A binder for this site has to grip a helical surface rich in alanine, whose small methyl groups offer little to hold, while also accommodating the polar side chains around them and a neighbouring strand. The target is a SnoaL-like domain-containing protein from Actinomycetes, and the binder is a 66-residue minibinder. All structures and all effects of sequence changes described here are inferred from computer predictions, not measured.

Target sequence: MDSAKITQLVHHRAAAVSAKDAAAIVASNGPTIVEYNLAPPLRQPSAGRDPVPLEKWLATFEGPMSMQVTDLEVTVDGEVAFTTSLNCLTATPAGSTESFSLWFRATLGLRKTSGEWQVVHSHESVPFDMDGTFQASINLHP

Starting binder sequence: MKVRDIQIVDEDSLIAVTEDNKIYSVEGEGAITYDKNKVKLYKPVYLEDGDVFYQDEDGDLYIEEA

In silico complex, binder last:
């Protein structure tokens, strides 16, 4: 029951990215959320359910967009849960004719509040090379 | 409206995004199968509001309002 609800929540959030619907993305957030995004800063200022920062980010892309979730695992214990997945963002930067696809690791932390599962933590990362170049590993695939 | 993105949820459910960016939760009730992650519908699926999820002869998927 809870695992199925969380699975649906994760897929709905990804579909909302594909739909460029910032309000739908943040609708499942708690009032505050700890976010460690792919891009700086090291920790995002908490926006909670405010969609405006995401609207600004979405506006940097044009044309079709896709967020895919794969390898999803859901762990639930009481009113706390976390998920792990490998996600793929496909998008075209505004002003470009070239799309990109980026695989990254995603972890969500969730808490059940008043019978509703809410996202209270989001962590996204790619590896980086430890050979002295420190280049992000943006060409990996599952 | 044509579906442009599918998120597979399980063997019998998916989430569809249409070209006008609307999001639909679909419970297949036995009508959905996946062949190498491509959706195959055996029959149209009626959604909560009476909208219809269906597949044409080319394999393209659609949501049409009731």
């Amino acid at each position: 029951m809870d695992s199925a609800k969380i699975t649906q929540l994760v897929h709905h959030r990804a579909a909302a990215v594909s739909a460029k619907d910032a309000a739908a993305i943040v609708a499942s957030n708690g009032p505050t959320i700890v976010e460690y995004n792919l891009a700086p800063p090291l920790r995002q200022p908490s926006a909670g359910r405010d969609p405006v920062p995401l609207e600004k980010w979405l506006a940097t892309f044009e044309g079709p967009m896709s967020m895919q979730v794969t390898d999803l695992e859901v762990t639930v214990d009481g009113e706390v849960a976390f998920t792990t997945s490998l996600n793929c963002l496909t998008a075209t930067p505004a002003g470009s004719t070239e799309s990109f696809s980026l695989w990254f690791r995603a972890t969500l932390g969730l808490r059940k509040t008043s019978g509703e599962w809410q996202v209270v933590h989001s962590h996204e990362s790619v590896p980086f090379d430890m050979d002295g170049t420190f280049q992000a590993s943006i060409n990996l695939h599952p | 409206m044509k579906v442009r993105d599918i998120q597979i949820v399980d063997e019998d459910s998916l989430i569809a995004v249409t070209e006008d960016n609307k999001i639909y939760s679909v419970e297949g009730e036995g009508a959905i199968t996946y062949d190498k992650n491509k959706v195959k519908l055996y029959k149209p699926v009626y959604l909560e509001d009476g909208d219809v999820f269906y597949q044409d002869e080319d394999g393209d998927l659609y949501i049409e309002e009731a």

The binder meets the target with its first three strands. On the first, R4 hydrogen bonds to the backbone of target S18 and M65, D5 bonds to target S18, Q7 bonds to the backbone of target M67 and touches target A15, and V9 rests against target H11. Binder I15 and V17 on the second strand and I23 on the third together cover target H11, H12, A15, A16 and A19. Also on the third strand, N21 bonds to the backbone of target A19 and S25 to target Q8. Each trial edits the best design so far, called the parent sequence, and is compared with it.

Trial 1 changes D to G at position 5 and Q to R at position 7. Predicted affinity decreases sharply, and the binder has no reliable placement on the target. Glycine cannot make the aspartate's hydrogen bond to target S18 and tends to loosen a strand, while arginine brings length and charge to the spot where glutamine meets target A15 and M67. Either edit could be responsible.

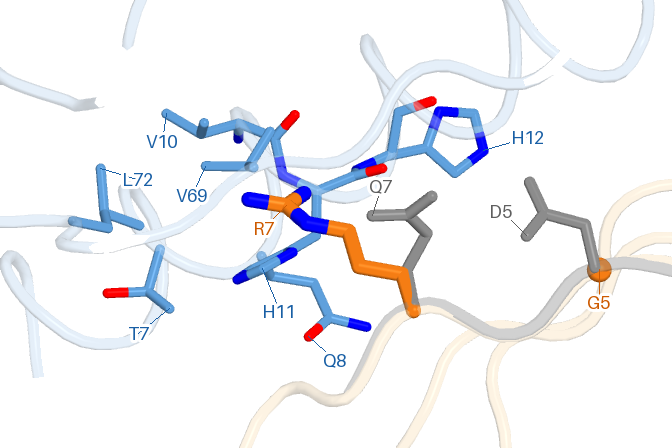
D to G at position 5 and Q to R at position 7, overlaid on the parent pose near target Q8, H11, H12 and V69, with old side chains gray, new ones orange and target residues blue. Only one of the repeated predictions is pictured each time, with dashes for its possible hydrogen bonds; a bond that most other predictions lack is treated as absent in the text.

Trial 2 pairs R to K at position 4 with Y to W at position 62, and the modelled interface improves greatly. The lysine keeps the bond to the backbone of target S18 but loses the one to M65. Neither aromatic residue at position 62, on the eighth strand, makes steady contact with the target. Meanwhile, binder Q7 gains a hydrogen bond to target H11 and nestles against H11 and A14. A small shift in seating may account for the gain, but it cannot be assigned to either edit. Both enter the parent sequence.

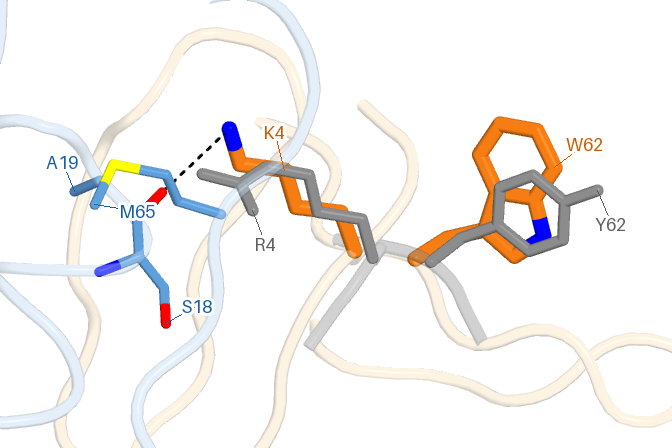
R to K at position 4 and Y to W at position 62, with target S18, A19 and M65.

In trial 3, the edits are I to M at position 6 and S to G at position 25. Predicted affinity is much lower, with no dependable model of the complex. Binder I6 only grazes target Q68 in the parent, though its branched side chain may help keep the first strand extended. Glycine removes the hydroxyl that bonds to target Q8. The two possible costs cannot be separated.

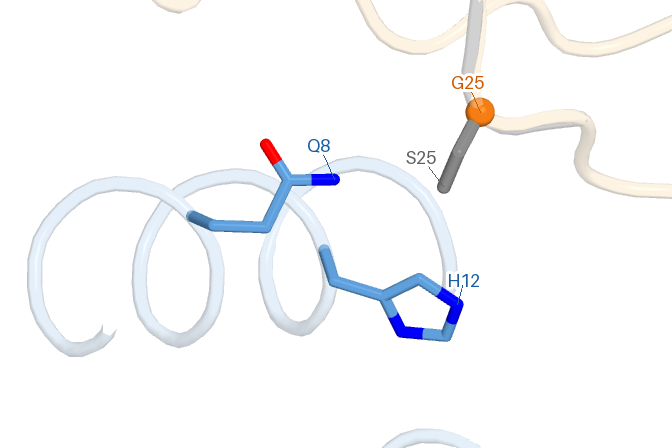
S to G at position 25, overlaid on the parent pose beside target Q8 and H12.

Trial 4 combines I to T at position 6, V to I at position 17 and I to M at position 23. The modelled interface deteriorates severely, leaving the binder's position uncertain. In the parent, binder V17 lies against target A15, S18 and A19, and I23 against target H12, A15, A16 and A19. Such a shallow patch may tolerate little change in shape, although the more polar residue at position 6 could also contribute.

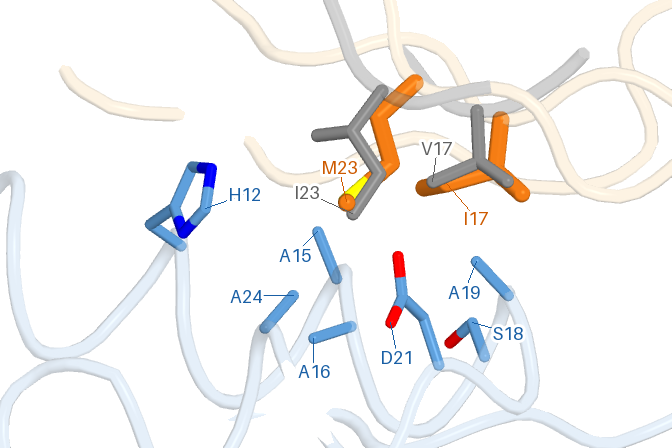
I to M at position 23 and V to I at position 17, with target H12, A15, A16, S18 and A19.

Trial 5 makes a single edit, D to V at position 5. Predicted affinity decreases steeply, and no convincing complex forms. The parent's aspartate hydrogen bonds to target S18 and Q68, linking the helix and the strand. Valine suits a strand well but cannot accept these bonds, which suggests that the polar group is what matters here.

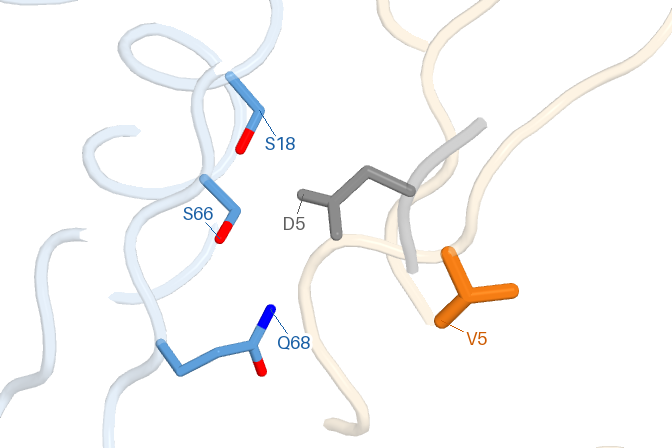
D to V at position 5, overlaid on the parent pose beside target S18, S66 and Q68.

Trial 6 brings together K to S at position 4, I to L at position 15 and S to H at position 25. Predicted affinity is far lower, and the docking becomes unreliable. Serine is probably too short to reach the backbone of target S18. Leucine reshapes the side chain that sits among target Q8, H11, H12 and A15, and histidine puts a ring where a small hydroxyl bonds to target Q8. Any of these could upset the fit.

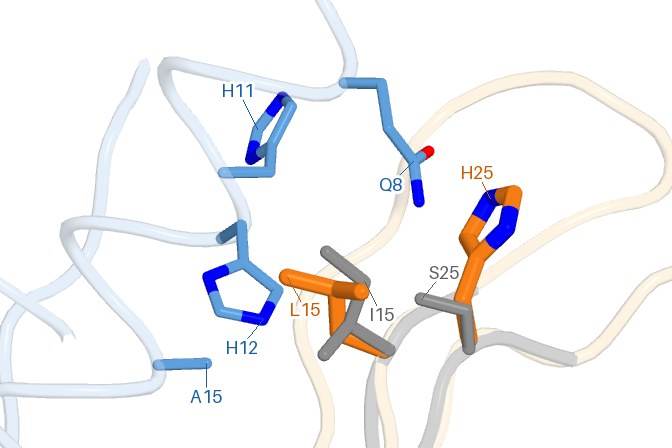
I to L at position 15 and S to H at position 25, overlaid on the parent pose with target Q8, H11, H12 and A15.

With I to V at position 15 alone, trial 7 gives a lower predicted affinity. The isoleucine touches target Q8, H11, H12 and A15, whereas the valine, a carbon shorter, reaches only A15. In this parent, the extra carbon appears to supply useful coverage of the helix, so isoleucine stays.

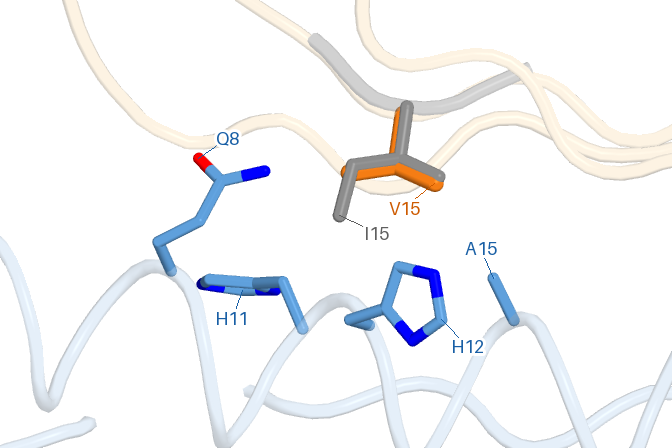
I to V at position 15, with target Q8, H11, H12 and A15.

Trial 8 edits the first strand with D to H at position 5, I to S at position 6 and V to L at position 9. The modelled interface deteriorates so much that no pose can be trusted. The aspartate that bonds to target S18 and Q68 is gone, serine is a weaker strand former than isoleucine, and leucine adds bulk against target Q8 and H11. The result fits a need for binder D5 without isolating it.

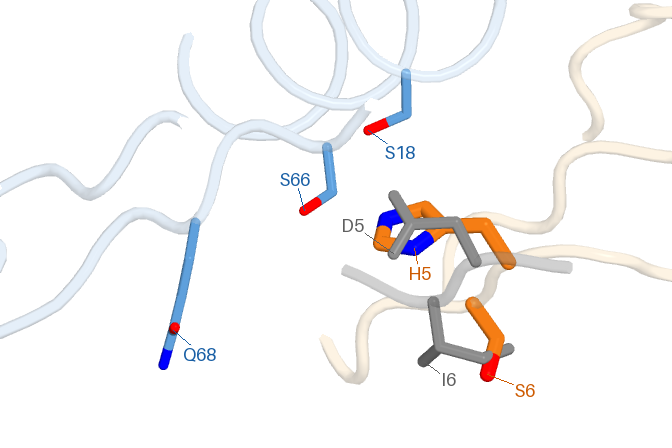
D to H at position 5 and I to S at position 6, with target S18, S66 and Q68.

Trial 9 changes I to R at position 23, and predicted affinity decreases drastically. The binder no longer settles into a credible pose. Isoleucine covers target H12, A15, A16 and A19, a mostly nonpolar patch that probably gives arginine's charged tip nothing to compensate for the water it would shed.

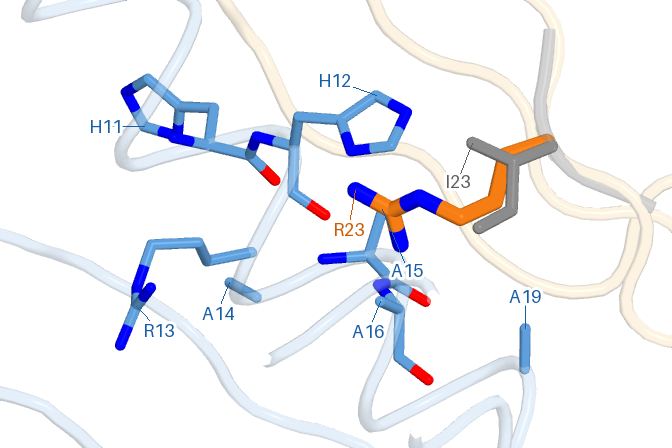
I to R at position 23, overlaid on the parent pose near target H12, A15, A16 and A19.

In trial 10, the edit is S to D at position 25, and predicted affinity increases. Both residues hydrogen bond to target Q8, so the contact partner alone does not explain the difference. A carboxylate may accept the glutamine's bond more strongly than a hydroxyl does, and it may also suit the nearby target H12. D25 joins the parent sequence.

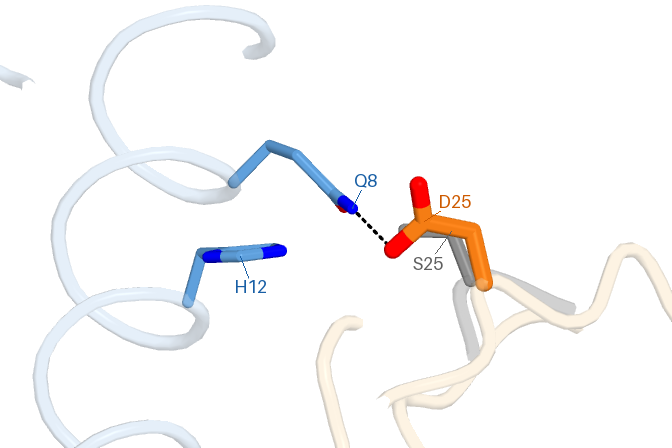
S to D at position 25, with target Q8 and H12.

Trial 11 changes N to Y at position 21. Predicted affinity is lower. In this parent the asparagine simply rests against target A19, and the tyrosine does the same. The larger ring finds no new partner, but the contacts give no clear reason for the decline.

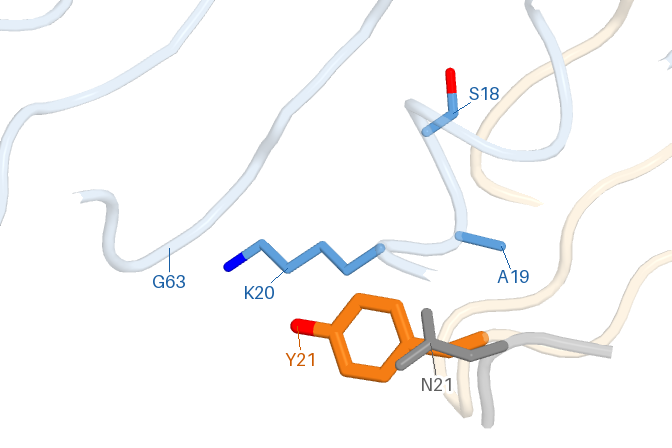
N to Y at position 21, with target S18, A19, K20 and G63.

Trial 12 couples I to T at position 15 with V to M at position 17, both on the second strand. The modelled interface deteriorates badly, and the binding mode is left unresolved. Threonine brings a hydroxyl to where isoleucine meets target H11, H12 and A15, and methionine lengthens the side chain facing target A15, S18 and A19. Either could disturb the close approach to the helix.

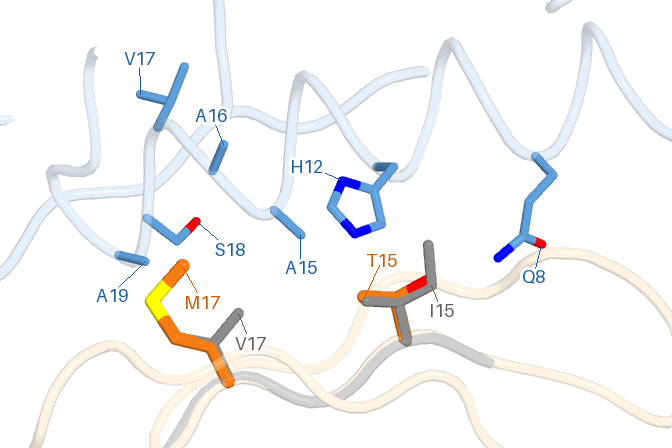
I to T at position 15 and V to M at position 17, overlaid on the parent pose near target H12, A15, S18 and A19.

Trial 13 takes V to M at position 17 by itself. Predicted affinity is much lower, again without a trustworthy pose. This edit is therefore enough to produce a loss like that of trial 12. Compact valine seems to fill the space against target A15, S18 and A19, leaving little room for a longer chain.

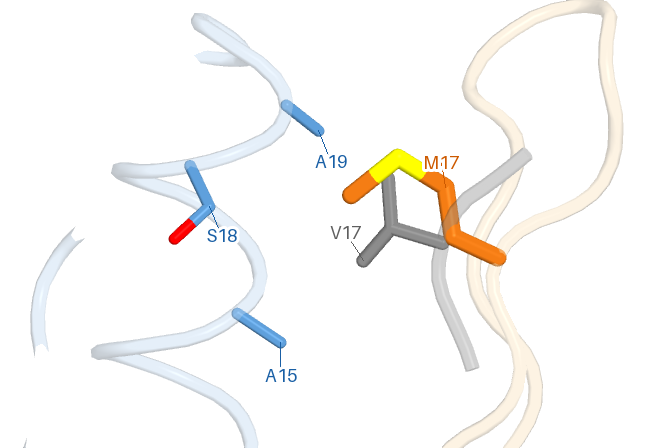
V to M at position 17, with target A15, S18 and A19.

Trial 14 changes I to V at position 23, and predicted affinity decreases substantially. The valine only brushes target H12, A15 and A19 and loses A16. New hydrogen bonds from binder D5 to target S66 and from binder D25 to target H12 do not make up for it. Being nonpolar is apparently not enough here: the side chain also needs isoleucine's reach.

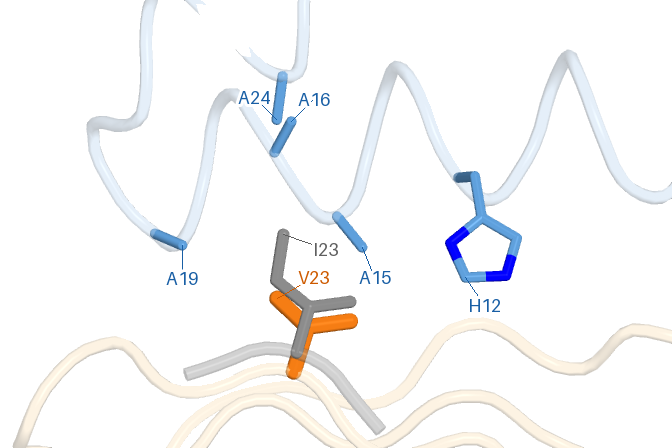
I to V at position 23, with target H12, A15, A16, A19 and A24.

Trial 15 makes two loop edits, N to G at position 37 and Y to L at position 42. Predicted affinity is essentially unchanged. Neither position has a lasting contact with the target before or after, which fits the lack of effect. The edits are not carried forward.

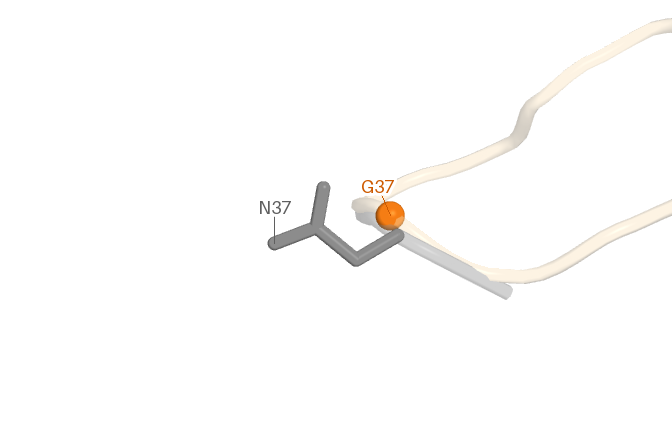
N to G at position 37, with no target residue close enough to be drawn.

Trial 16 combines K to N at position 4 with D to T at position 25. The modelled interface deteriorates markedly. The shorter asparagine loses the bond to the backbone of target S18 and finds no steady replacement, while threonine gives up the bond to target Q8 and only skims Q8 and H12. Binder D5 gains a bond to target S66, but both edited positions have lost their polar anchors, and their shares of the loss are unknown.

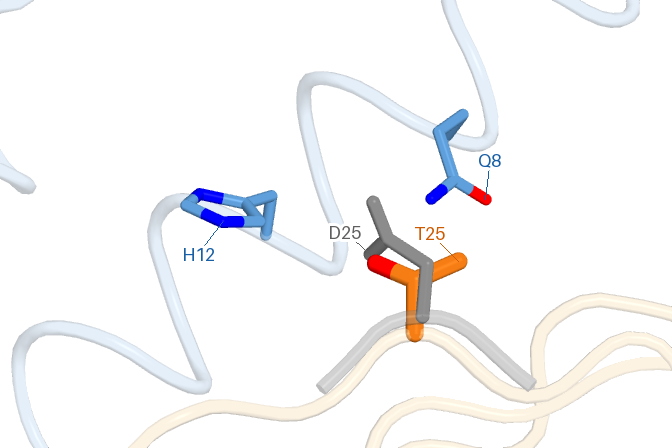
D to T at position 25, with target Q8 and H12.

Trial 17 makes the edits K to R at position 4, Q to N at position 7 and I to V at position 15. Predicted affinity is higher. Arginine bonds to the backbone of target M65 as well as S18 and lies against target P64. Asparagine keeps the bond to the backbone of target M67 and still touches target H11, but gives up glutamine's bond to H11 and its contacts with A14 and A15. Valine touches target H11 and A15 but not H12.

Elsewhere, binder D5 shifts its close contact from target S18 to S66 and gains a bond there, and the backbone of binder I6 bonds to target Q68. The first strand seems to engage the target's strand more closely, perhaps offsetting the valine that lowers predicted affinity on its own in trial 7. No single edit can take the credit, and all three enter the parent sequence.

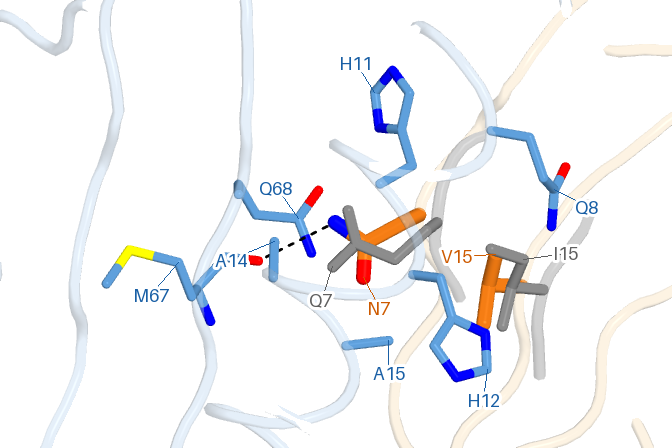
Q to N at position 7 and I to V at position 15, with target H11, H12, A14, A15, M67 and Q68.

In trial 18, D to Y at position 25 lowers predicted affinity. In this parent the aspartate hydrogen bonds to both target Q8 and H12, whereas tyrosine merely leans on Q8. Binder N7 picks up a bond to target H11, but ring contact appears to be a poor exchange for the carboxylate's bonds.

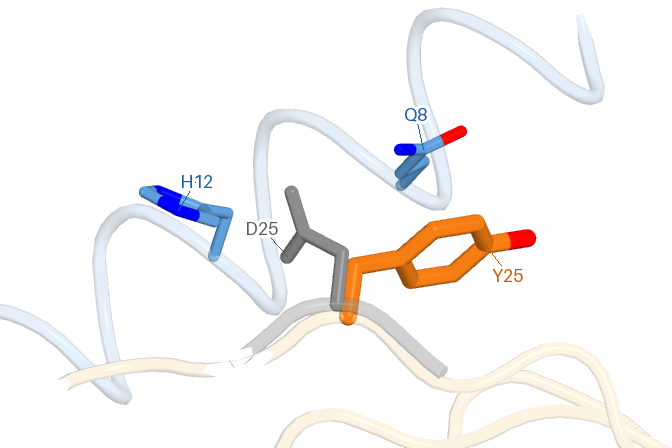
D to Y at position 25, with target Q8 and H12.

Trial 19 changes N to E at position 7, I to Y at position 23 and D to E at position 25. Predicted affinity decreases heavily, and the binder cannot be placed with confidence. Glutamate at position 7 lacks the amide that probably donates the bond to the backbone of target M67. Tyrosine may crowd the alanine patch, and the longer acid may overshoot target Q8 and H12. Their effects cannot be told apart.

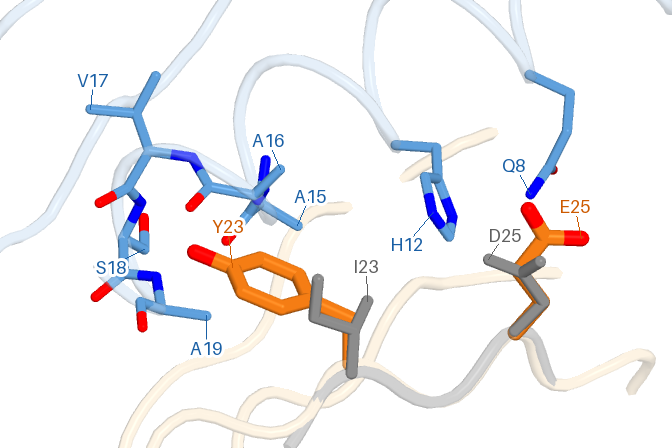
I to Y at position 23 and D to E at position 25, overlaid on the parent pose with target Q8, H12, A15, A16 and A19.

The best design overall comes from trial 17, with a confidently modelled interface and a predicted affinity far higher than at the start. It carries N7, V15, D25 and W62, and position 4 has returned to arginine.

Final binder sequence: MKVRDINIVDEDSLVAVTEDNKIYDVEGEGAITYDKNKVKLYKPVYLEDGDVFYQDEDGDLWIEEA

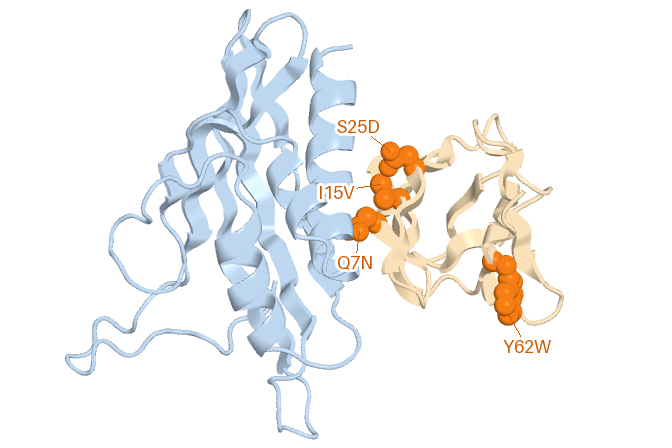
The whole final complex, with the target pale blue, the binder pale orange and the side chains that differ from the start as orange spheres.

For this target, the predictions favor a closely fitted nonpolar centre with hydrogen bonds around it. Binder V17 and I23 cover the patch around target A15 and A19, and their size matters: methionine at position 17, or valine or arginine at position 23, is each enough to spoil the modelled interface. Binder positions 9 and 15 add small, branched side chains against target H11, although valine at position 15 is favored only in company with other edits.

Around that centre, the predictions favor aspartate at binder position 5, facing target S18, S66 and Q68, and at position 25, facing target Q8 and H12. The best designs also have a long basic side chain at position 4 to reach the target's backbone and an amide at position 7 for target M67, and in the final design the backbones of binder I6 and I8 bond to target Q68 and H11. The changes to avoid are those that remove the polar anchors, put aromatic rings at positions 21 or 25, or alter the size or charge of the side chains over the alanine patch.